Mutating a minibinder against an archaeal 16S rRNA aminocarboxypropyltransferase

The target was an archaeal 16S rRNA aminocarboxypropyltransferase, an enzyme that modifies ribosomal RNA. Its site combined helices and loops, with hydrophobic side chains lying among several arginines.

Target sequence: MRIYVLHLGGDDPRRNTALRLHRKGLVRLLKTPRQVPRGLIVLSPLSERALSPADRGAAERRGILAVDTSWRLVDSAFRGIPGIHRALPLLYAANPVNYGRPAVLSTAEAIAAALYILGHRDAAREILSPFAWGHSFFSLNYELLEAYASCRDSSEVLRVQREFIEAVQEG

Starting sequence of the 65-residue minibinder: HKLSAEELEELRIQLIIADNKIRYFEERLKETGGEDAEEGRELIERLKRRRRERERYFRRKEREQ

Predicted starting complex, target first:
């Protein structure tokens, strides 16, 4: 699986995980949208479609892209990026800065989540191997990741998320 | 006019997507200070307004069933 990170700059601690992955040779670093290959699965929080196993074929053919940018630039940054835009479903951060918080994943966690949902569990574990907390991401999110990875499409992923949220709120 | 069961489920899914976006930016805003926080609050308010409009439409169509 080809894994790209578009690094647009900023002082965000999440940027550090992308640079660390690059230093370990686990991702390819891109500096401008012009460098982005066509046809990638783009992890985009603004997408109207959730990432699902239906995206596996496209991801295996061309790869996936994470975008490392400040949230202030998110709206403009994603408009100019070619590809198939997909939003990650609800997952919980395991990195020490945001442990247990919903939706606020580091770049490394976002990539690992995407790989897991796409059926590339060993690659997901490899992406988080440089981090002492990496295994905790998979244990913290085990039930959600397995349920999302068993879905057929985006709608099913979002229904699984809704059922999880409803079950937590009843408890 | 009435919507199909599939059309109603699509509207429900759109509300889930809207909630995911709002959650994402609300959590990112907690990490942001200063003037950037004002821009983030404006974006979140825009998303919430759109979500309320979508929810009102969905509830109206749901009652028509």
């Amino acid at each position: 699986m080809r894994i790209y990170v578009l690094h647009l700059g900023g002082d965000d601690p999440r940027r550090n995980t992308a640079l660390r992955l690059h230093r370990k040779g686990l991702v390819r670093l891109l500096k401008t949208p012009r460098q982005v290959p066509r046809g990638l699965i783009v992890l985009s929080p603004l997408s109207e479609r959730a990432l699902s196993p239906a995206d596996r074929g496209a991801a295996e053919r061309r790869g996936i892209l994470a975008v490392d940018t400040s949230w202030r630039l998110v709206d403009s940054a994603f408009r100019g990026i070619p590809g198939i835009h997909r939003a990650l479903p609800l997952l919980y951060a395991a990195n020490p800065v945001n442990y247990g918080r919903p939706a606020v994943l580091s770049t490394a966690e976002a990539i690992a989540a995407a790989l897991y949902i796409l059926g590339h569990r060993d690659a997901a574990r490899e992406i988080l191997s440089p981090f002492a907390w990496g295994h905790s991401f998979f244990s913290l999110n085990y039930e959600l990741l397995e349920a999302y990875a068993s879905c057929r499409d985006s709608s099913e992923v979002l229904r699984v998320q809704r059922e999880f949220i409803e079950a937590v709120q009843e408890g | 006019h009435k919507l199909s069961a599939e059309e109603l489920e699509e509207l429900r899914i759109q509300l889930i997507i809207a909630d995911n976006k709002i959650r994402y930016f609300e959590e990112r805003l907690k990490e942001t200070g200063g003037e950037d926080a004002e821009e983030g609050r404006e974006l979140i308010e825009r998303l919430k307004r759109r979500r309320r409009e979508r929810e009102r439409y969905f509830r109206r169509k749901e009652r028509e069933q």

All structures and binding outcomes described here were computed rather than measured. Each candidate was made from the incumbent, the best design up to that point, and compared with it. The starting design met the target mainly through its first helix, with further contacts from the following loop and second helix.

I16E and E31F, both in the first helix, were evaluated together, and the predicted effect on binding was strongly unfavorable. The binder's Ile16 had rested against the target's Leu158 and Arg162, while its Glu31 had hydrogen-bonded to the target's Asn98. The candidate could not be placed reliably on the target. A charge beside leucine or the loss of a hydrogen-bonding group could each have been responsible.

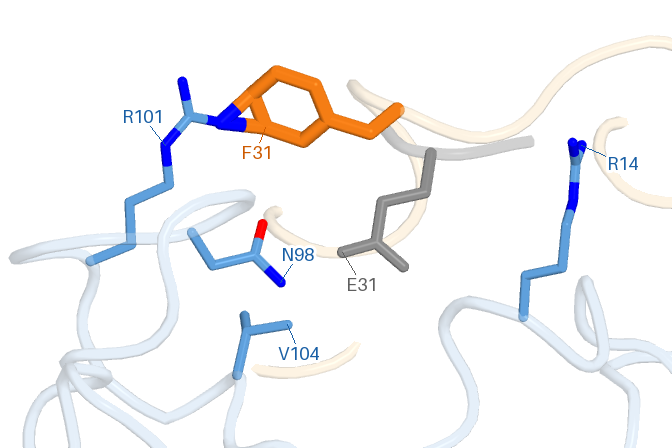
E31F near the target's Asn98 and Arg101, with the old side chain in gray, the new one in orange and target residues in blue. These views use one predicted model apiece and draw its polar contacts as dashes; only those that persist from model to model count as bonds in the text.

With R23E included, the binder was predicted to fall far short of the incumbent. Arg23, in the first helix, had lain against the target's Leu90, Pro102 and Ala103 without forming a salt bridge. No dependable complex emerged with glutamate, whose carboxylate may have been a poor match for this nonpolar patch.

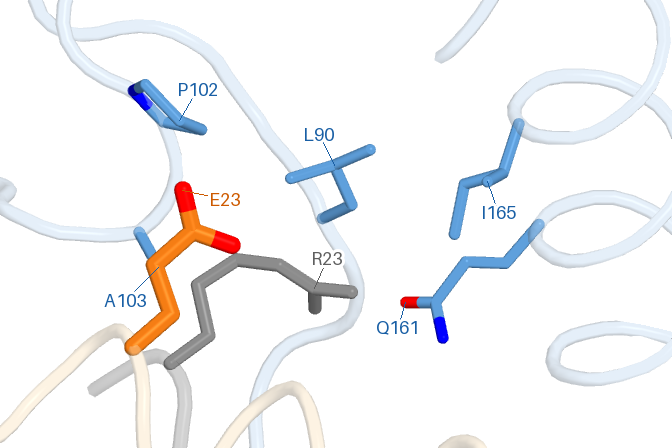
R23E beside the target's Leu90, Pro102 and Ala103.

Adding R28I and E39V was expected to make binding much weaker. Arg28 of the first helix had leaned on the target's Trp71, and Glu39 of the second had formed a salt bridge with the target's Arg72. The new arrangement was uncertain. Isoleucine lacks arginine's reach and valine cannot pair with a charge, but their effects could not be separated.

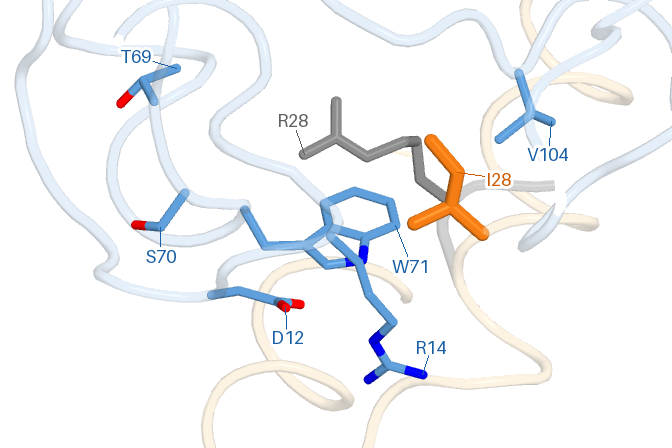
R28I with the target's Thr69, Ser70 and Trp71.

For the candidate carrying I17Y and F25L, modelled association was heavily disfavored relative to the incumbent. Along the first helix, Ile17 had touched the target's Glu48 and Leu158, and Phe25 its Leu46 and Val74. No clear binding mode was found. Tyrosine may have crowded one spot, or the smaller leucine may have underfilled the other.

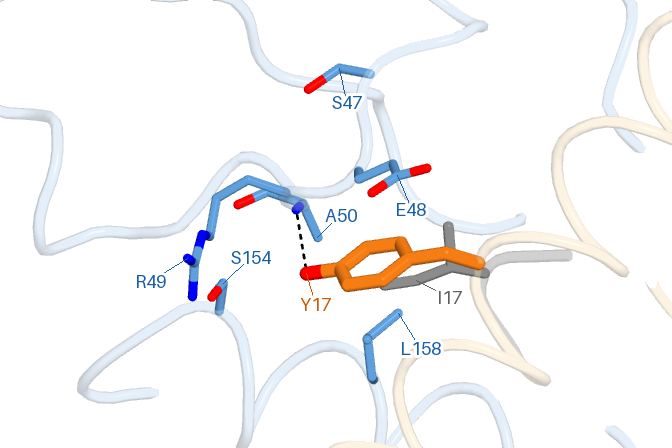
I17Y near the target's Glu48, Arg49 and Leu158.

The computed verdict on I16E with Y24F was a severely impaired binder. Its position on the target was unresolved. Glutamate again replaced a hydrophobic contact with the target's Leu158, while the binder's Tyr24, which had sat against the target's Pro45, lost only its hydroxyl. The recurrence cast suspicion on I16E, though neither pairing isolated it.

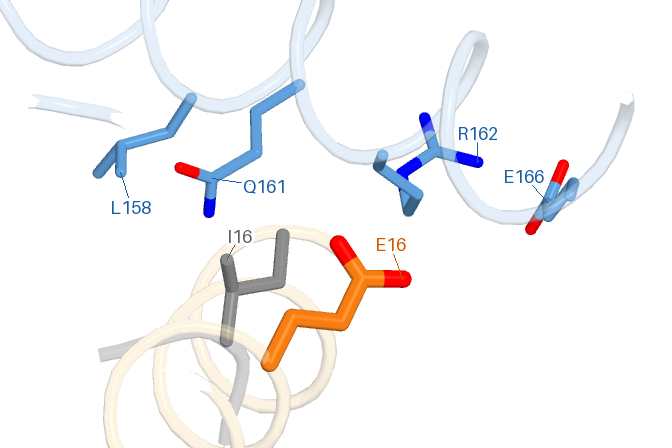
I16E beside the target's Leu158 and Arg162.

R23A and Y24H were assessed as a pair, and the prediction was strongly unfavorable. Alanine removed most of the side chain that had covered the target's Leu90, Pro102 and Ala103, and histidine offered a smaller, more polar ring to its Pro45. Lost packing was a plausible cause, but there was no trustworthy structure to confirm it.

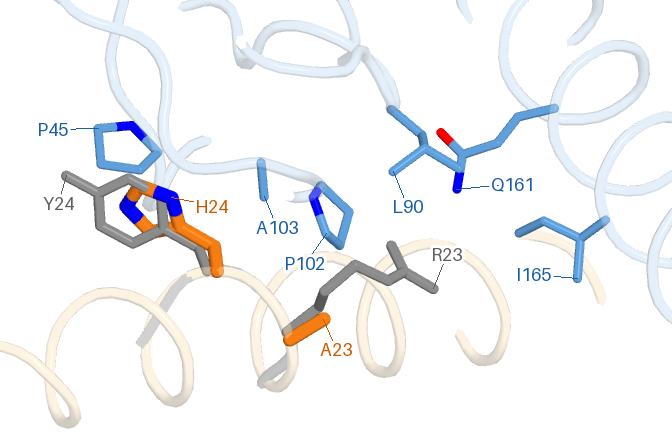
R23A and Y24H, laid onto the earlier design's pose, near the target's Pro45, Leu90, Pro102 and Ala103.

As long as it carried I17H, the binder was expected to underperform the incumbent. Histidine kept isoleucine's contacts with the target's Glu48 and Leu158 and added hydrogen bonds to its Gln161 and the backbone of its Ser47. Some packing was gained elsewhere, but the binder's Glu9 lost its salt bridge to the target's Arg159, and binder residues Ile13 and Ile16 parted from the target's Ser155 and Leu158, respectively. The new hydrogen bonds apparently did not repay the disturbance along the helix.

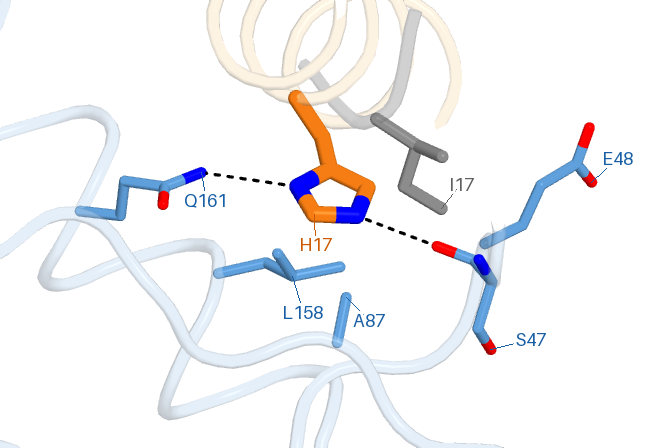
I17H among the target's Ser47, Glu48, Leu158 and Gln161.

Introducing D36Y into the second helix was predicted to weaken binding greatly. Asp36 had lain against the target's Arg72 in a salt bridge, and the tyrosine candidate had no well-defined placement. An aromatic ring can stack on arginine, but here it seemed a poor substitute for a compact negative charge.

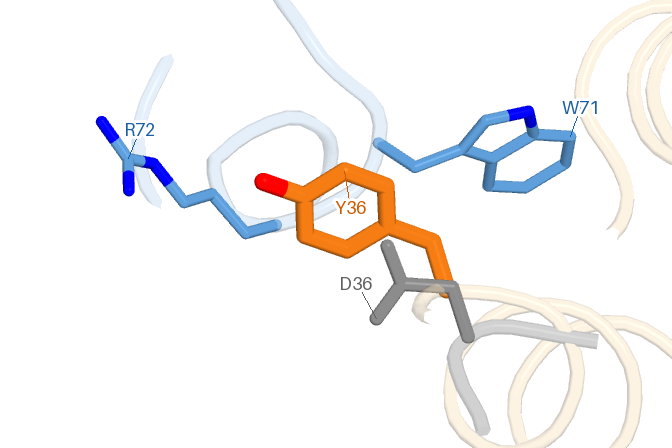
D36Y beside the target's Trp71 and Arg72.

With E31P, computed association was far less favorable than the incumbent's. No reliable complex was obtained. Proline removed the side chain that had hydrogen-bonded to the target's Asn98 and, lacking a backbone amide hydrogen, may also have distorted the end of the first helix.

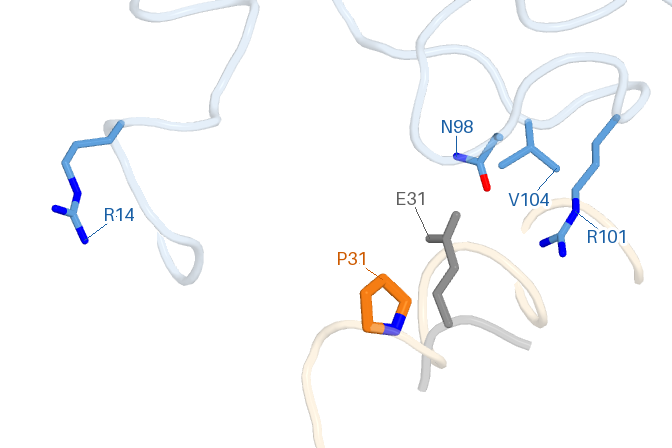
E31P near the target's Asn98 and Arg101.

For E27R, the predicted verdict was a much poorer binder. Glu27 of the first helix had held the target's Arg101 through a salt bridge and a backbone hydrogen bond, while nestling against its Pro102 and Val104. The new contacts could not be established, but reversing the charge probably turned attraction into repulsion.

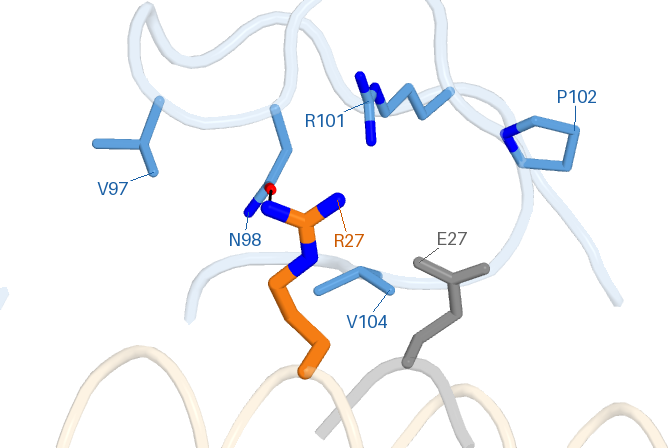
E27R with the target's Arg101, Pro102 and Val104.

N20Y and R23Y were evaluated together, and the computed call was strongly unfavorable. The binder's Asn20 had hydrogen-bonded to the target's Gln161, one helical turn from where the binder's Arg23 met the nonpolar patch around the target's Pro102. How this candidate would sit remained unclear. Two bulky rings so close together may have crowded the interface, though either alone could have caused the loss.

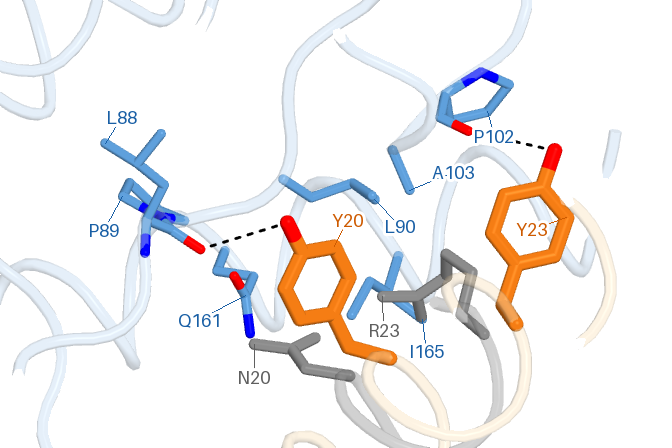
N20Y and R23Y near the target's Leu90, Pro102, Ala103 and Gln161.

With E27M in place, the binder was expected to trail the incumbent by a wide margin. Methionine could in principle pack against the target's Pro102 and Val104 without repelling its Arg101, yet no convincing complex resulted. Taken together with E27R, this suggested that the carboxylate itself mattered.

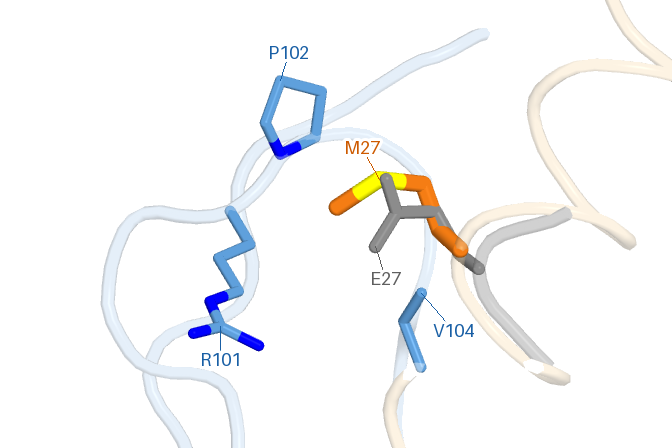
E27M beside the target's Arg101, Pro102 and Val104.

Adding I16R was predicted to make binding much weaker. The candidate's contacts were uncertain, but arginine brought a positive charge to a position that had touched the target's Leu158 and Arg162. Since candidates with either charge here had fared badly, the simplest inference was that this spot preferred an uncharged, hydrophobic side chain.

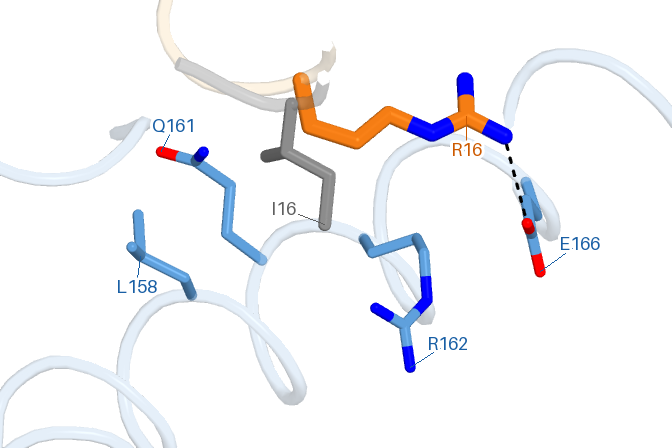
I16R near the target's Leu158, Gln161 and Arg162.

For the binder carrying I13H, modelled association was strongly favored over the incumbent's. Ile13, in the first helix, had rested on the target's Ser155 and Leu158. Histidine preserved both contacts and added a hydrogen bond to that serine, while the binder's Arg54 gained a salt bridge with the target's Glu48. The benefit may have come from adding polar interactions without giving up packing. This candidate replaced the starting design as the incumbent.

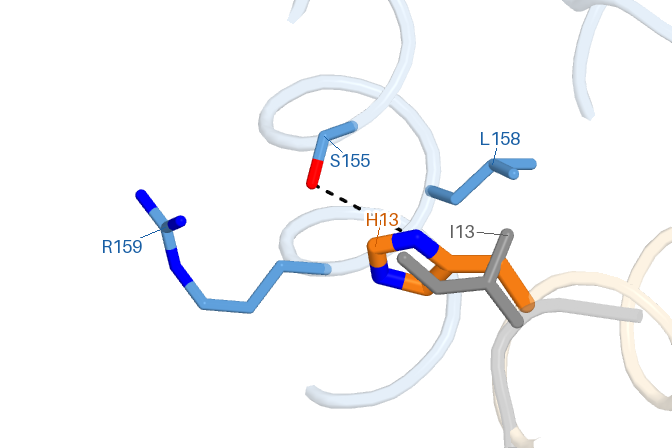
I13H with the target's Ser155, Leu158 and Arg159.

The computed verdict on L29M with E39W was a roughly equivalent binder. In the incumbent, Leu29 of the first helix only grazed the target's Trp71, and Glu39 of the second made just glancing contact with the target's Trp71 and Arg72. Methionine and tryptophan settled more fully against those same partners, but the binder's Arg28 lost a hydrogen bond to the backbone of the target's Thr69. The gains and the loss may have cancelled, and neither mutation was kept.

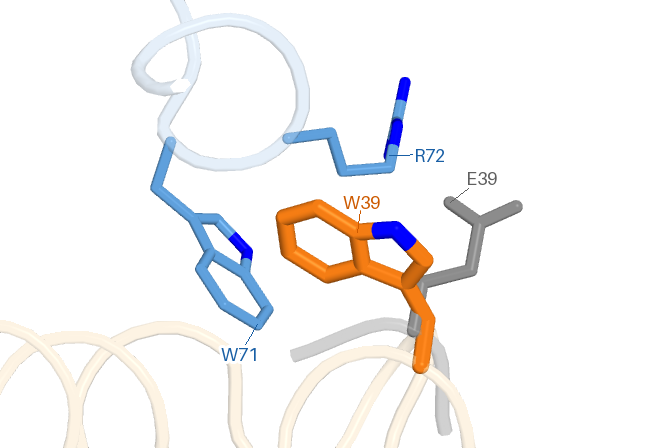
E39W beside the target's Trp71 and Arg72.

I17F was assessed next, and its predicted effect was strongly unfavorable. Phenylalanine retained isoleucine's contacts with the target's Glu48 and Leu158 and also reached its Arg49. However, the binder's His13 lost its hydrogen bond to the target's Ser155, and the binder's Lys21 lost both its salt bridge with the target's Glu48 and its hydrogen bond to the backbone of the target's Leu46. As with histidine, a ring at position 17 seemed to gain local contacts at its neighbors' expense.

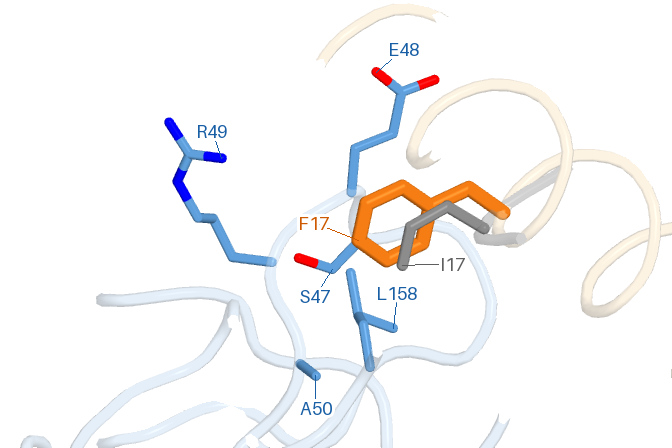
I17F among the target's Glu48, Arg49 and Leu158.

With K21H and R23V included in the first helix, the binder was expected to track the incumbent closely. His21 gave up lysine's salt bridge but stayed against the target's Leu46, hydrogen-bonding to the backbone there and at the adjacent Ser47. Of arginine's former partners, Val23 kept only the target's Pro102. Elsewhere, the binder's Tyr24 reached the target's Ala103, and the binder's Arg46 paired with the target's Asp75, which may have compensated. Arginine at position 23 thus appeared replaceable in this pairing, but the incumbent stayed unchanged.

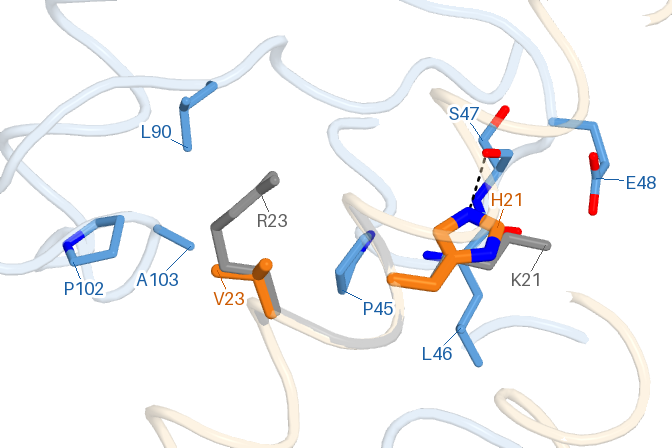
K21H and R23V near the target's Leu46, Ser47, Glu48 and Pro102.

Adding H13L and Y24H was predicted to make binding tighter. Leu13 surrendered histidine's hydrogen bond but lay against the target's Arg159 as well as its Ser155 and Leu158. His24 kept tyrosine's contact with the target's Pro45 and added a hydrogen bond to the backbone of its Ala103. The binder's Phe25 and Leu43 also gained packing with the target's Pro45 and Trp71, respectively, and the binder's Arg46 formed a salt bridge with the target's Asp75. Broader packing and the new polar contacts plausibly helped, though neither mutation could be credited alone. Both were carried forward, and the result hinted that alanine had been the liability in the earlier pairing of R23A with Y24H.

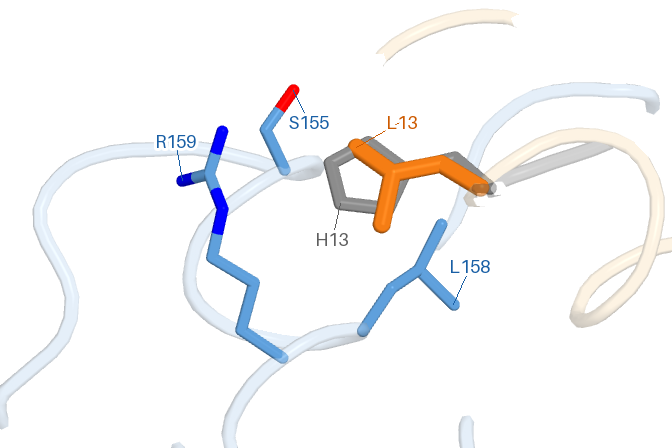
H13L with the target's Ser155, Leu158 and Arg159.

That candidate was the best design overall. It differed from the start by I13L and Y24H, had a confidently modelled interface, and was predicted to bind far better than the starting design.

Final sequence: HKLSAEELEELRLQLIIADNKIRHFEERLKETGGEDAEEGRELIERLKRRRRERERYFRRKEREQ

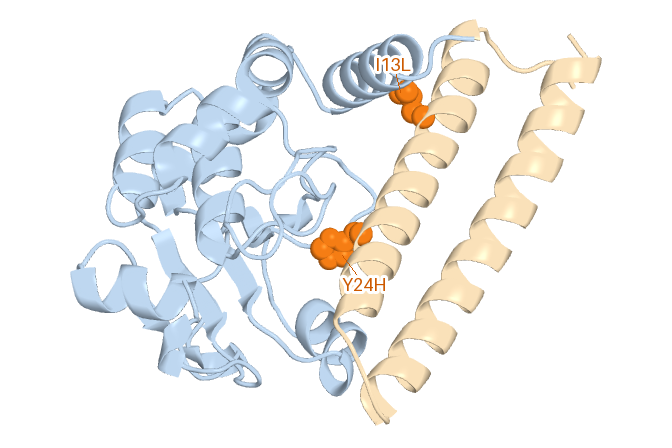
The whole final complex, with the target in pale blue, the binder in pale orange and the side chains changed by I13L and Y24H as orange spheres.

The predictions favored a binder whose first helix laid hydrophobic side chains at positions 13, 16 and 17 around the target's Leu158. Position 13 offered room for improvement, through a histidine that could hydrogen-bond or a leucine accompanied by His24. Positions 16 and 17 did best as isoleucine, and every candidate with a charge at 16 or a ring at 17 fell behind. Farther along, the preferred design kept Asn20 for the target's Gln161, a hydrogen-bond donor at 21 for the backbone of the target's Leu46, and enough side chain at 23 to meet the target's Pro102. The binder's His24 combined ring packing with a hydrogen bond, and its Phe25 covered the nonpolar surface around the target's Leu46 and Val74.

The predictions also favored acidic side chains facing the target's arginines, most clearly the binder's Glu27 opposite Arg101 and its Asp36 opposite Arg72. Replacing those acids, putting glutamate at 23 or introducing proline at 31 were changes to avoid, whereas positions 29 and 39 together tolerated methionine and tryptophan without benefit. Extra contacts at a mutated residue were not enough by themselves, and predicted binding improved only where the rest of the interface also kept its contacts.